# Nanobody changes against a phosphomannose isomerase cupin domain

The target was the C-terminal cupin domain of a type II phosphomannose isomerase from Flavobacteriales.

Target sequence: MRLWGQYWVLEDSSSYNVIRILVDPKGRLSYQYHFKRLEVWTVVAGTAIITLDGIEKDYNIGNVAIIPQGMKHHVENRSSQPLLFLEVK

Starting nanobody, numbered sequentially: QVQLQESGGGLVQPGGSLRLSCIASGRISGILLIGWFRQVPGKERTFVSGIFWDDGSPYYVNSVKGRFTISRDRAKNTVYLQMNSLKPEDTAVYYCAALLPNEADWYWGQGTQVTVSS

Backbone model:
């Protein structure tokens, strides 16, 4: 059980992963800096408040965030509806 | 384009159970996520539980996990919320809600009152 929400691995390939992420109403999720792959996030439902390397921006349905390898990032759902996004890495 | 009809609300004592139903009609083949929100007077509706229509994956917010069970009957286009071990803080109007891909707004039912009181 996670405090912020849940994820589901939709595809697990040797070359990429596709992950469905749901963030609870008022949920927050922080990613620490690591040697990670490039990540592409696309918002499917709700609004993601995404902080990339200290800069906060709102992402709505159809918006795409590109997270460079190694960049510190956080996501927050400030609403009463679920935030749903897809992560390709 | 989607119509939702809830039923099953009522008055129960703490520790009791209720089962909510939601019948979906209209353009339902494209539903991404369908489930339940609840609203206490003076506050906004907040998500409680949902089920991804295609793969049947259920989801629950932490406050109801282990007590509520969401399920679906695809033949009847119906979603159920089994609510067990009810607490006074579960008192609210419960709304069935459906989300379609690429749409910003949810489709809503009319709401059904659930009251948990001694």
């Amino acid at each position: 059980m996670r405090l912020w929400g849940q994820y589901w691995v939709l595809e697990d390939s040797s070359s990429y992963n596709v992950i469905r992420i749901l963030v609870d109403p008022k949920g927050r999720l922080s990613y620490q800096y690591h040697f990670k792959r490039l990540e592409v996030w696309t918002v499917v439902a709700g609004t993601a408040i995404i902080t990339l390397d200290g800069i906060e921006k709102d992402y709505n349905i159809g918006n795409v965030a590109i997270i460079p390898q190694g960049m510190k990032h956080h996501v927050e759902n400030r609403s009463s509806q679920p935030l749903l996004f897809l992560e390709v890495k | 384009q989607v119509q939702l009809q809830e039923s099953g609300g009522g008055l129960v004592q703490p520790g009791g159970s209720l089962r909510l139903s939601c019948i979906a009609s209209g353009r339902i083949s494209g539903i991404l996520l369908i489930g339940w929100f609840r609203q206490v007077p003076g506050k906004e509706r907040t998500f409680v539980s949902g089920i991804f229509w295609d793969d049947g994956s259920p989801y629950y917010v932490n406050s109801v996990k282990g007590r509520f069970t969401i399920s679906r009957d695809r033949a009847k286009n119906t979603v159920y919320l089994q609510m067990n071990s009810l607490k006074p803080e579960d008192t609210a109007v419960y709304y069935c809600a459906a989300l379609l891909p690429n749409e910003a707004d949810w489709y809503w039912g009319q709401g059904t009152q659930v009251t948990v009181s001694s």

All structures and binding outcomes here came from computed predictions of the interface, with nothing measured.

## Tyr59→Trp and Leu99→Ile

Tyr59→Trp with Leu99→Ile was predicted to diminish binding relative to the starting nanobody, which remained the reference (the best design so far, and the parent of each mutant). In CDR2, Trp59 kept tyrosine's contacts with target Gly5, Gln6, Trp8 and Leu22 and its hydrogen bond to Asp24. In CDR3, Ile99 grazed target Ala45 as leucine had. These unchanged contacts did not explain the decline.

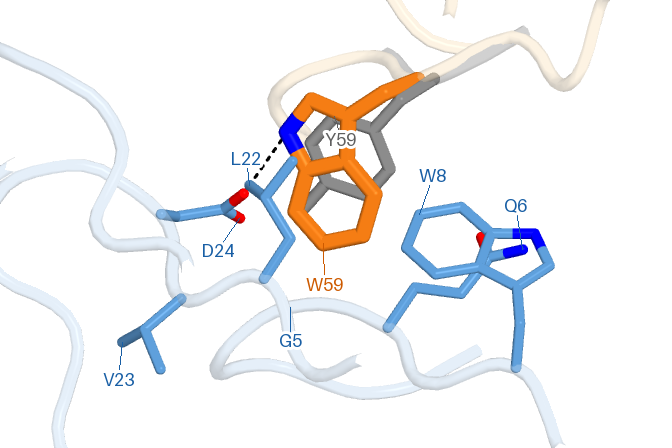
Tyr59→Trp near target Gln6, Trp8, Leu22 and Asp24, with the old side chain gray, the new one orange and target residues blue. Throughout, dashed lines are the polar contacts of just the one model drawn; the text goes by what most predictions agree on, which may be fewer bonds.

## Asp55→Leu and Ser57→Arg

The modelled interface deteriorated sharply with Asp55→Leu and Ser57→Arg, both in CDR2, and no reliable binding pose emerged. Asp55 had formed a salt bridge with target Arg20, while Ser57 lay lightly against target Trp8 and Arg20. Removing a negative charge and adding a positive one beside that arginine was probably unfavorable.

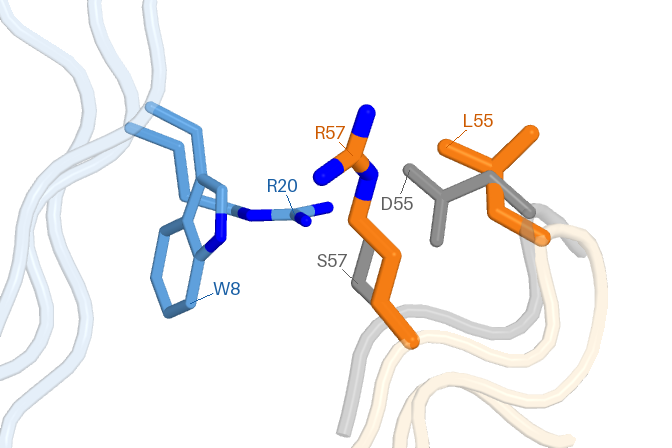
Asp55→Leu and Ser57→Arg with target Trp8 and Arg20.

## Leu32→Val and Tyr59→Trp

Pairing Leu32→Val in CDR1 with Tyr59→Trp lowered predicted binding. The shorter valine only brushed target Leu84, which leucine had packed against. Trp59 traded target Gly5 for Pro82, and Ser57 gained a hydrogen bond to target Arg20. However, framework Thr46 lost its bond to the target's Ser80 backbone and Phe47 left target Pro25, suggesting that the nanobody sat slightly differently.

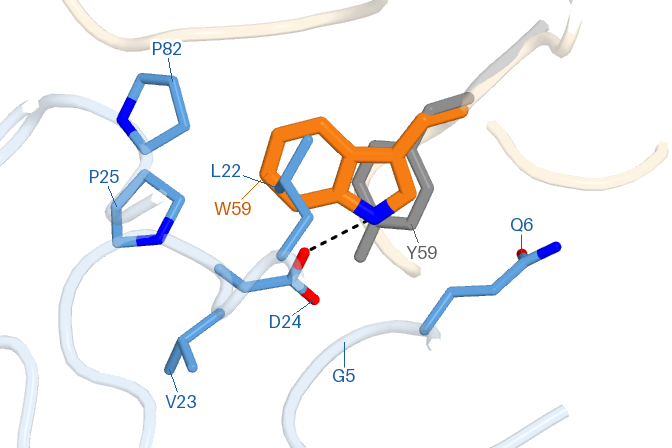
Tyr59→Trp among target Gln6, Leu22, Asp24, Pro25 and Pro82.

## Phe52→Gln and Asp55→Phe

Phe52→Gln plus Asp55→Phe was predicted to diminish binding greatly, leaving the complex without a dependable model. Phe52, in CDR2, had rested against target Trp8, Arg20 and Leu84. Polar glutamine would cover that largely greasy surface poorly, and Phe55 could not replace the salt bridge.

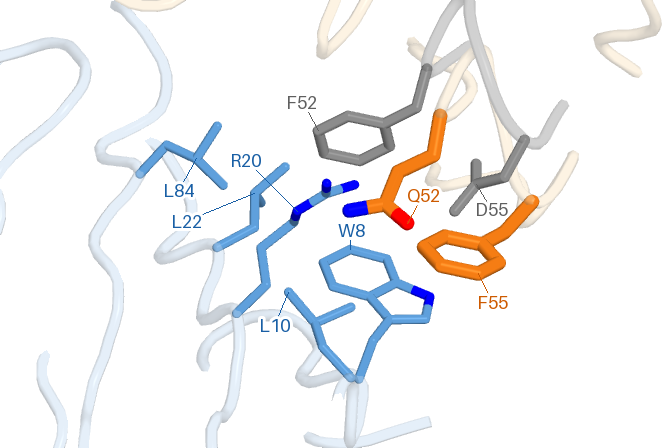
Phe52→Gln and Asp55→Phe near target Trp8, Arg20 and Leu84.

## Leu33→Asp and Phe52→Leu

With Leu33→Asp and Phe52→Leu, the modelled interface became much worse and the pose uncertain. Leu33, in CDR1, had hardly reached target Pro82, so a charge there may have disturbed the nanobody's own packing. Leu52 stayed hydrophobic but lacked the flat ring that had met target Trp8.

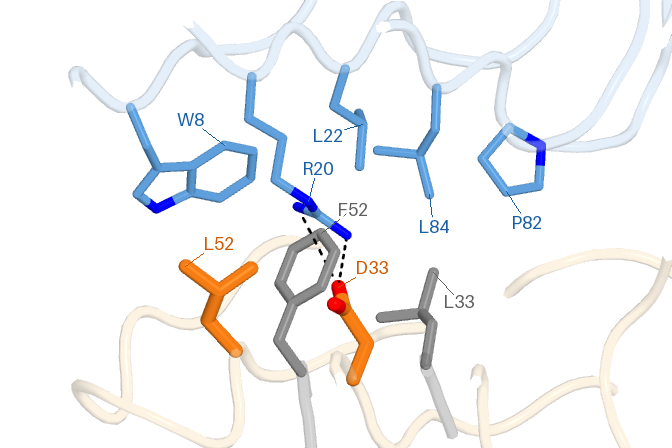
Leu33→Asp and Phe52→Leu near target Trp8, Arg20, Pro82 and Leu84.

## Phe52→Leu and Pro58→Arg

Predicted binding also fell steeply for Phe52→Leu with Pro58→Arg, which could not be placed reliably. Pro58, in CDR2, had only skimmed target Trp8. The loss of Phe52 was a recurring suspect, although replacing a rigid proline could also have loosened the loop.

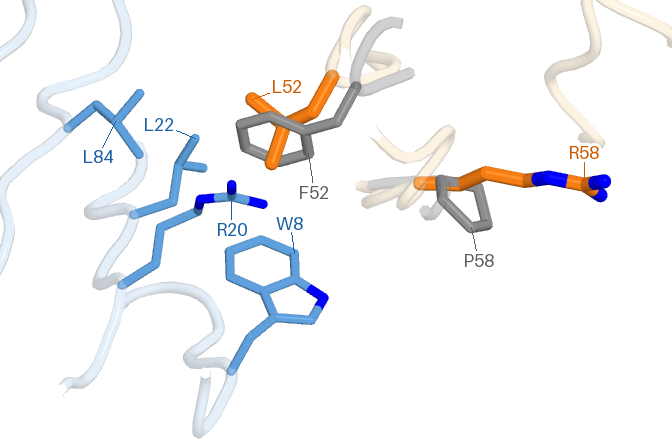
Phe52→Leu and Pro58→Arg near target Trp8, Arg20, Leu22 and Leu84.

## Leu33→Ile and Ser57→Tyr

Leu33→Ile and Ser57→Tyr caused a large deterioration of the modelled interface, with no trustworthy pose. Both original residues had made only marginal contact. Isoleucine preserved size and hydrophobicity, whereas tyrosine added a bulky ring near target Trp8 and Arg20, so crowding at 57 seemed the likelier cause.

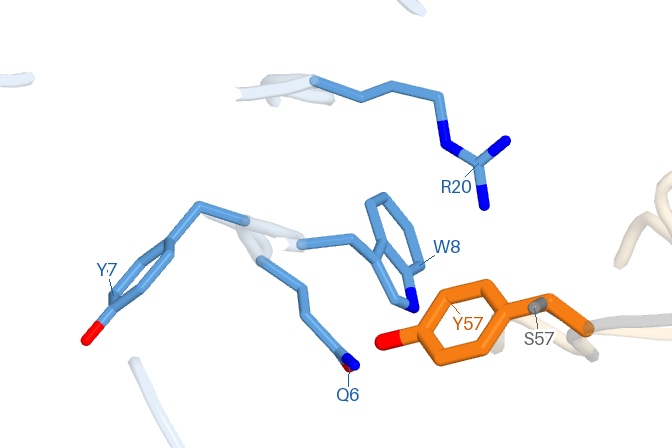
Ser57→Tyr, laid onto the reference pose, near target Gln6, Tyr7, Trp8 and Arg20.

## Asp55→Arg and Leu99→Met

The mutant carrying Asp55→Arg and Leu99→Met was predicted to diminish binding. Arg55 gave up the salt bridge and lay against target Leu10, while the nanobody's Asp54 took over pairing with target Arg20, perhaps cushioning the loss. Met99 packed more fully against target Ala45 and reached Leu84, but Thr46 lost its bond to the target's Ser80 backbone.

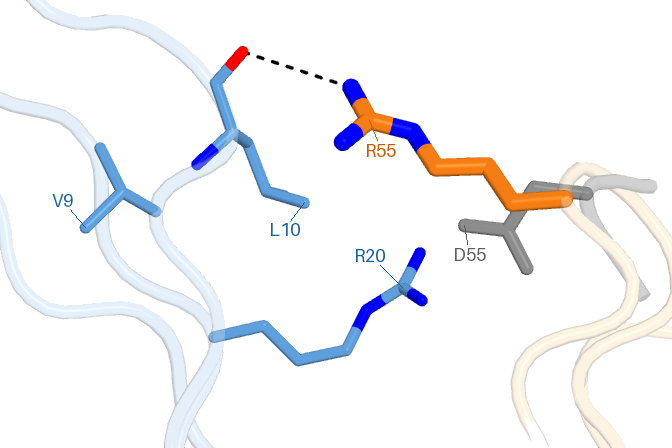
Asp55→Arg with target Val9, Leu10 and Arg20.

## Leu32→Met and Tyr59→Met

Leu32→Met with Tyr59→Met was predicted to boost binding, and this mutant became the reference. Met32 shifted from target Leu84 to Val44. Met59 kept target Trp8 and Leu22 but gave up Gly5, Gln6 and the hydrogen bond to Asp24.

Meanwhile, the backbones of nanobody Pro58 and Tyr60 formed hydrogen bonds with target Gln6, and Ser57 bonded to target Arg20. A slimmer side chain at 59 may have let the backbone approach more closely, though neither methionine was tested alone.

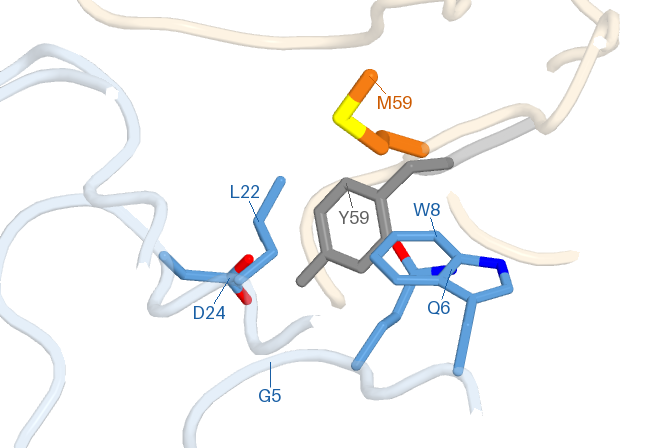
Tyr59→Met near target Gly5, Gln6, Trp8, Leu22 and Asp24.

## Phe52→Tyr and Trp106→Phe

Against the new reference, Phe52→Tyr with Trp106→Phe made the modelled interface far worse, and its geometry was unresolved. Trp106, in CDR3, had hydrogen-bonded to target Gln81 and covered Pro82; phenylalanine has no side-chain donor for that bond. Tyr52 kept the ring but added a hydroxyl that may have fitted poorly among target Trp8, Arg20 and Leu84.

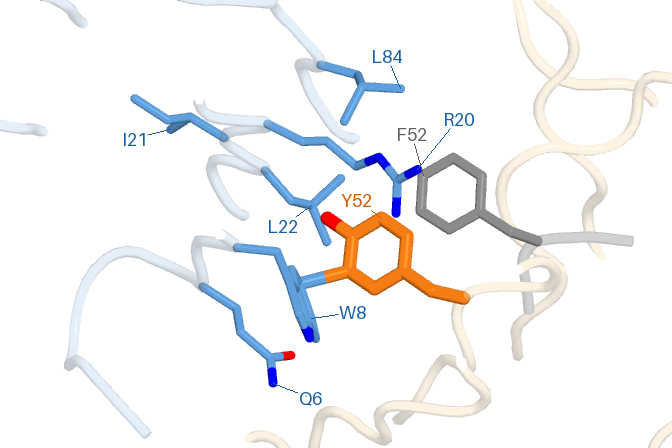
Phe52→Tyr near target Trp8, Arg20, Leu22 and Leu84.

## Asp55→Trp and Trp106→Ile

Asp55→Trp and Trp106→Ile were predicted to diminish binding severely and yielded no credible pose. Neither new side chain could reproduce the old polar interaction, with target Arg20 and Gln81 respectively. Either loss could have been responsible.

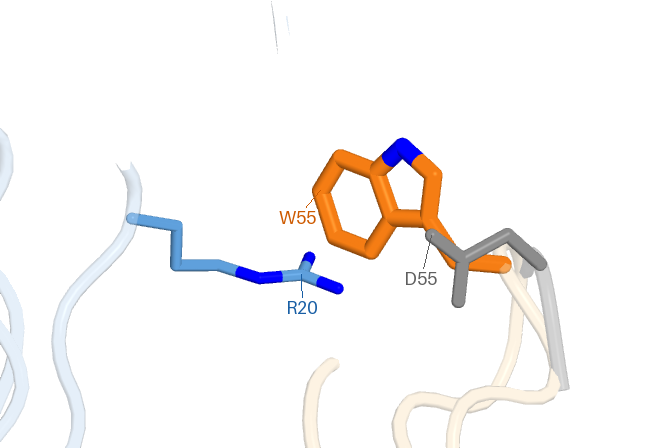
Asp55→Trp, laid onto the reference pose, beside target Arg20.

## Asp55→Val and Leu99→Ile

A steep drop in predicted binding followed Asp55→Val with Leu99→Ile, again without a reliable pose. Leu99 had been only in glancing contact with target Ala45, and isoleucine there had earlier been compatible with a defined complex. That pointed toward valine's inability to pair with target Arg20.

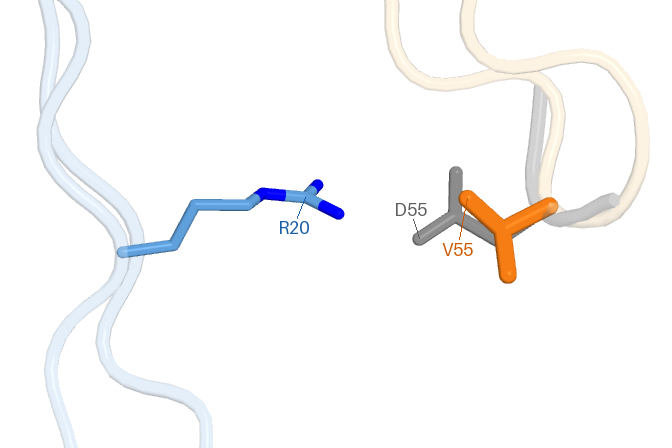
Asp55→Val, laid onto the reference pose, beside target Arg20.

## Met32→Tyr and Ala104→Asp

The modelled interface deteriorated markedly under Met32→Tyr and Ala104→Asp. Tyr32 still met target Val44. In CDR3, Ala104 had brushed target Ile61 and Gln81, whereas aspartate brushed only Ile61. Nanobody Pro58 also lost its backbone bond to target Gln6. A stiff ring or a charge beside hydrophobic residues may have been costly, but these modest contact differences hardly explained so large a decline.

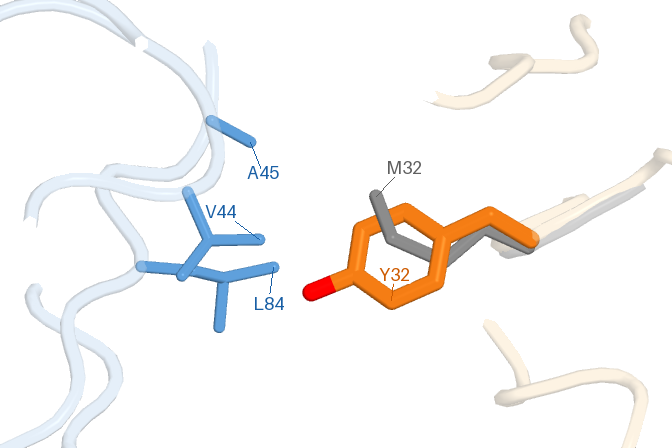
Met32→Tyr near target Val44, Ala45 and Leu84.

## Leu33→Asn and Phe52→Val

Combining Leu33→Asn with Phe52→Val greatly reduced predicted binding and left the nanobody's placement in doubt. Leu33, which just grazed target Leu84 in this reference, became polar. Valine was probably too short to span target Trp8, Arg20 and Leu84 as Phe52 had.

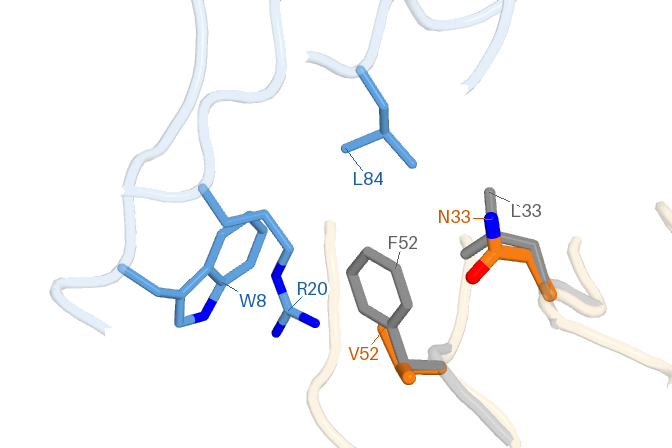
Leu33→Asn and Phe52→Val, laid onto the reference pose, near target Trp8, Arg20 and Leu84.

## Phe52→Glu and Pro58→Ser

Phe52→Glu with Pro58→Ser was predicted to diminish binding drastically, and no convincing complex formed. Glutamate might in principle pair with target Arg20, but it offered little to Trp8 or Leu84. Serine could still make Pro58's backbone bond to target Gln6, making the missing ring the more plausible problem.

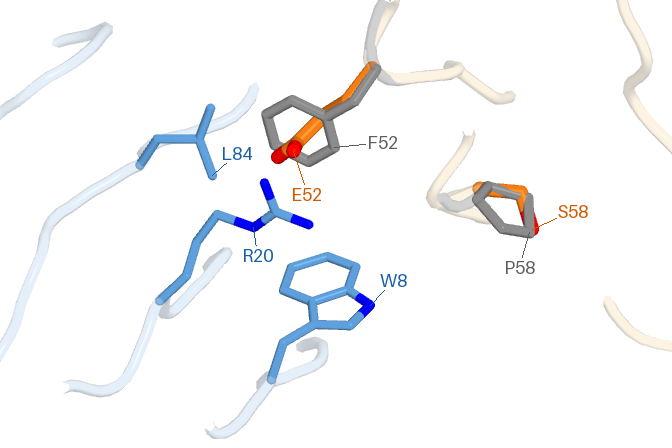
Phe52→Glu and Pro58→Ser near target Trp8, Arg20 and Leu84.

## Pro58→Tyr and Met59→Val

Predicted binding held about level with Pro58→Tyr and Met59→Val, so the reference stayed. Tyr58 retained the bond to target Gln6, as a backbone interaction need not depend on the side chain. Val59 still contacted target Trp8 and Leu22, although nanobody Tyr60 lost its own bond to Gln6. Neither proline nor methionine appeared essential here.

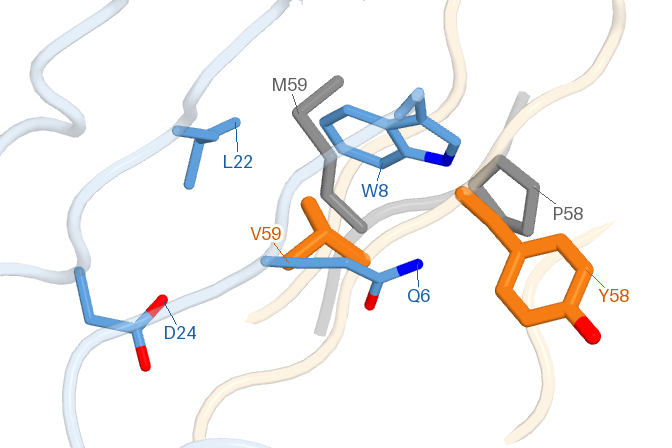
Pro58→Tyr and Met59→Val near target Gln6, Trp8, Leu22 and Asp24.

## Leu33→Ile and Ser57→Ala

The modelled interface improved with Leu33→Ile and Ser57→Ala, and both were carried into a new reference. Ile33 skimmed target Leu84 much as leucine had. Ala57 stayed against target Trp8 but gave up serine's hydrogen bond to Arg20, so that bond appeared dispensable. A small nonpolar group may suit the tryptophan better, although isoleucine could also have helped by settling CDR1.

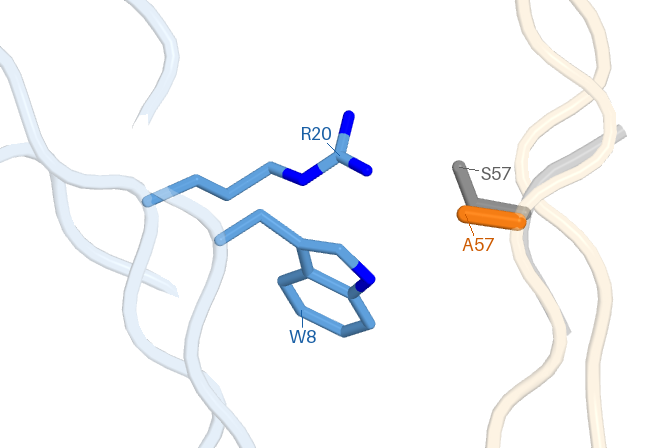
Ser57→Ala beside target Trp8 and Arg20.

## Ala57→Tyr and Pro58→Thr

Ala57→Tyr with Pro58→Thr was predicted to diminish binding substantially. Tyr57 still touched target Trp8, Thr58 kept the backbone bond to target Gln6, and framework Arg45 gained a backbone bond to target Ser80. The contacts gave no explanation, but this second poor result with Tyr57 suggested that bulk there was unwelcome.

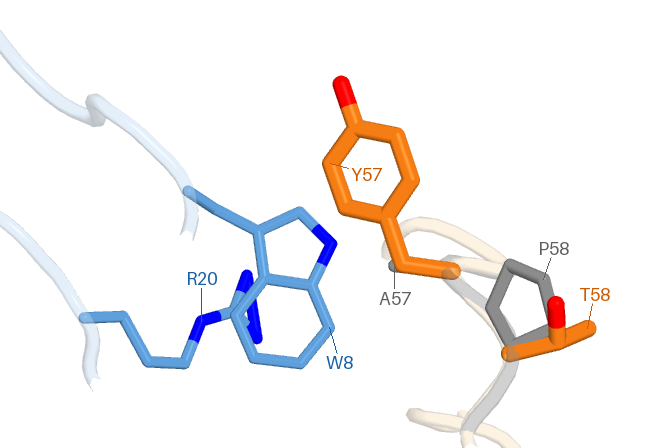
Ala57→Tyr and Pro58→Thr near target Trp8 and Arg20.

## Met59→Ile and Leu99→Tyr

Met59→Ile and Leu99→Tyr left the modelled interface about as good as before, and were not kept. Ile59 preserved the contacts with target Trp8 and Leu22. Where leucine had only grazed target Ala45, Tyr99 packed against Val44 and Ala45 and hydrogen-bonded to the Val44 backbone. Nanobody Thr46, Lys65 and Ala104 also gained interactions with target Ser80, Met1 and Ile61, respectively. More contact did not translate into stronger predicted binding.

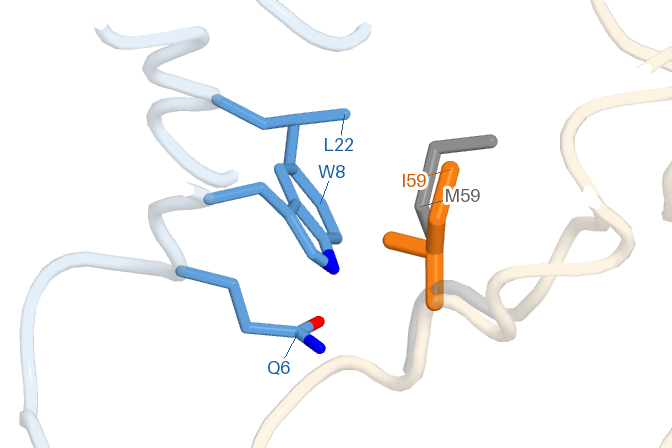
Met59→Ile near target Gln6, Trp8 and Leu22.

## The best design and what the target favors

The best design combined Leu32→Met, Leu33→Ile, Ser57→Ala and Tyr59→Met. Its interface was modelled with confidence, and it was predicted to bind far better than the starting nanobody.

Final sequence: QVQLQESGGGLVQPGGSLRLSCIASGRISGIMIIGWFRQVPGKERTFVSGIFWDDGAPMYVNSVKGRFTISRDRAKNTVYLQMNSLKPEDTAVYYCAALLPNEADWYWGQGTQVTVSS

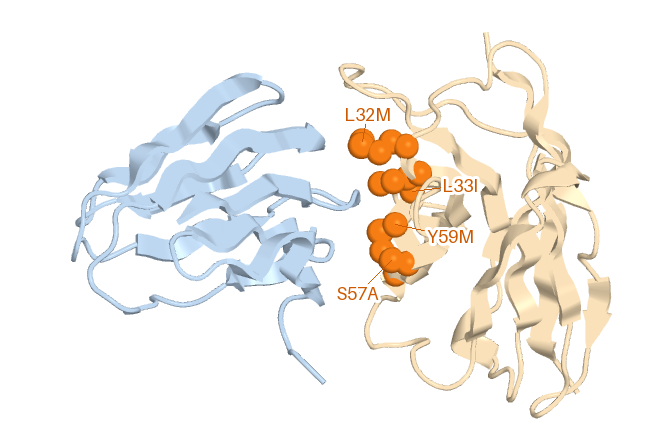
The whole final complex, with the target pale blue, the nanobody pale orange and the changed side chains as orange spheres.

The predictions favored keeping nanobody Phe52 against target Trp8, Arg20 and Leu84, Asp55 paired with target Arg20, and Trp106 against target Gln81 and Pro82. Every mutant replacing one of these fared worse, though always alongside a second change.

Nearby, they favored a small residue such as alanine at 57, and an aliphatic one (methionine, valine or isoleucine) at 59 against target Trp8 and Leu22. The backbones at 58 and 60 bonded to target Gln6 in the best design. In CDR1, they favored flexible methionine at 32, finally touching both target Val44 and Leu84, and hydrophobic isoleucine at 33. Changes at 99 brought no clear predicted benefit.

The framework contributed too, although it was never varied. Phe37 and Phe47 covered target Gln81, Pro25 and Pro82, Glu44 engaged target Lys26 and Ser80, and Asn62 bonded to the target's Arg2 backbone.

On these predictions, the things to avoid were losing the acid beside target Arg20, replacing Phe52 or Trp106, large residues at 57, tryptophan at 59 and polar residues at 33.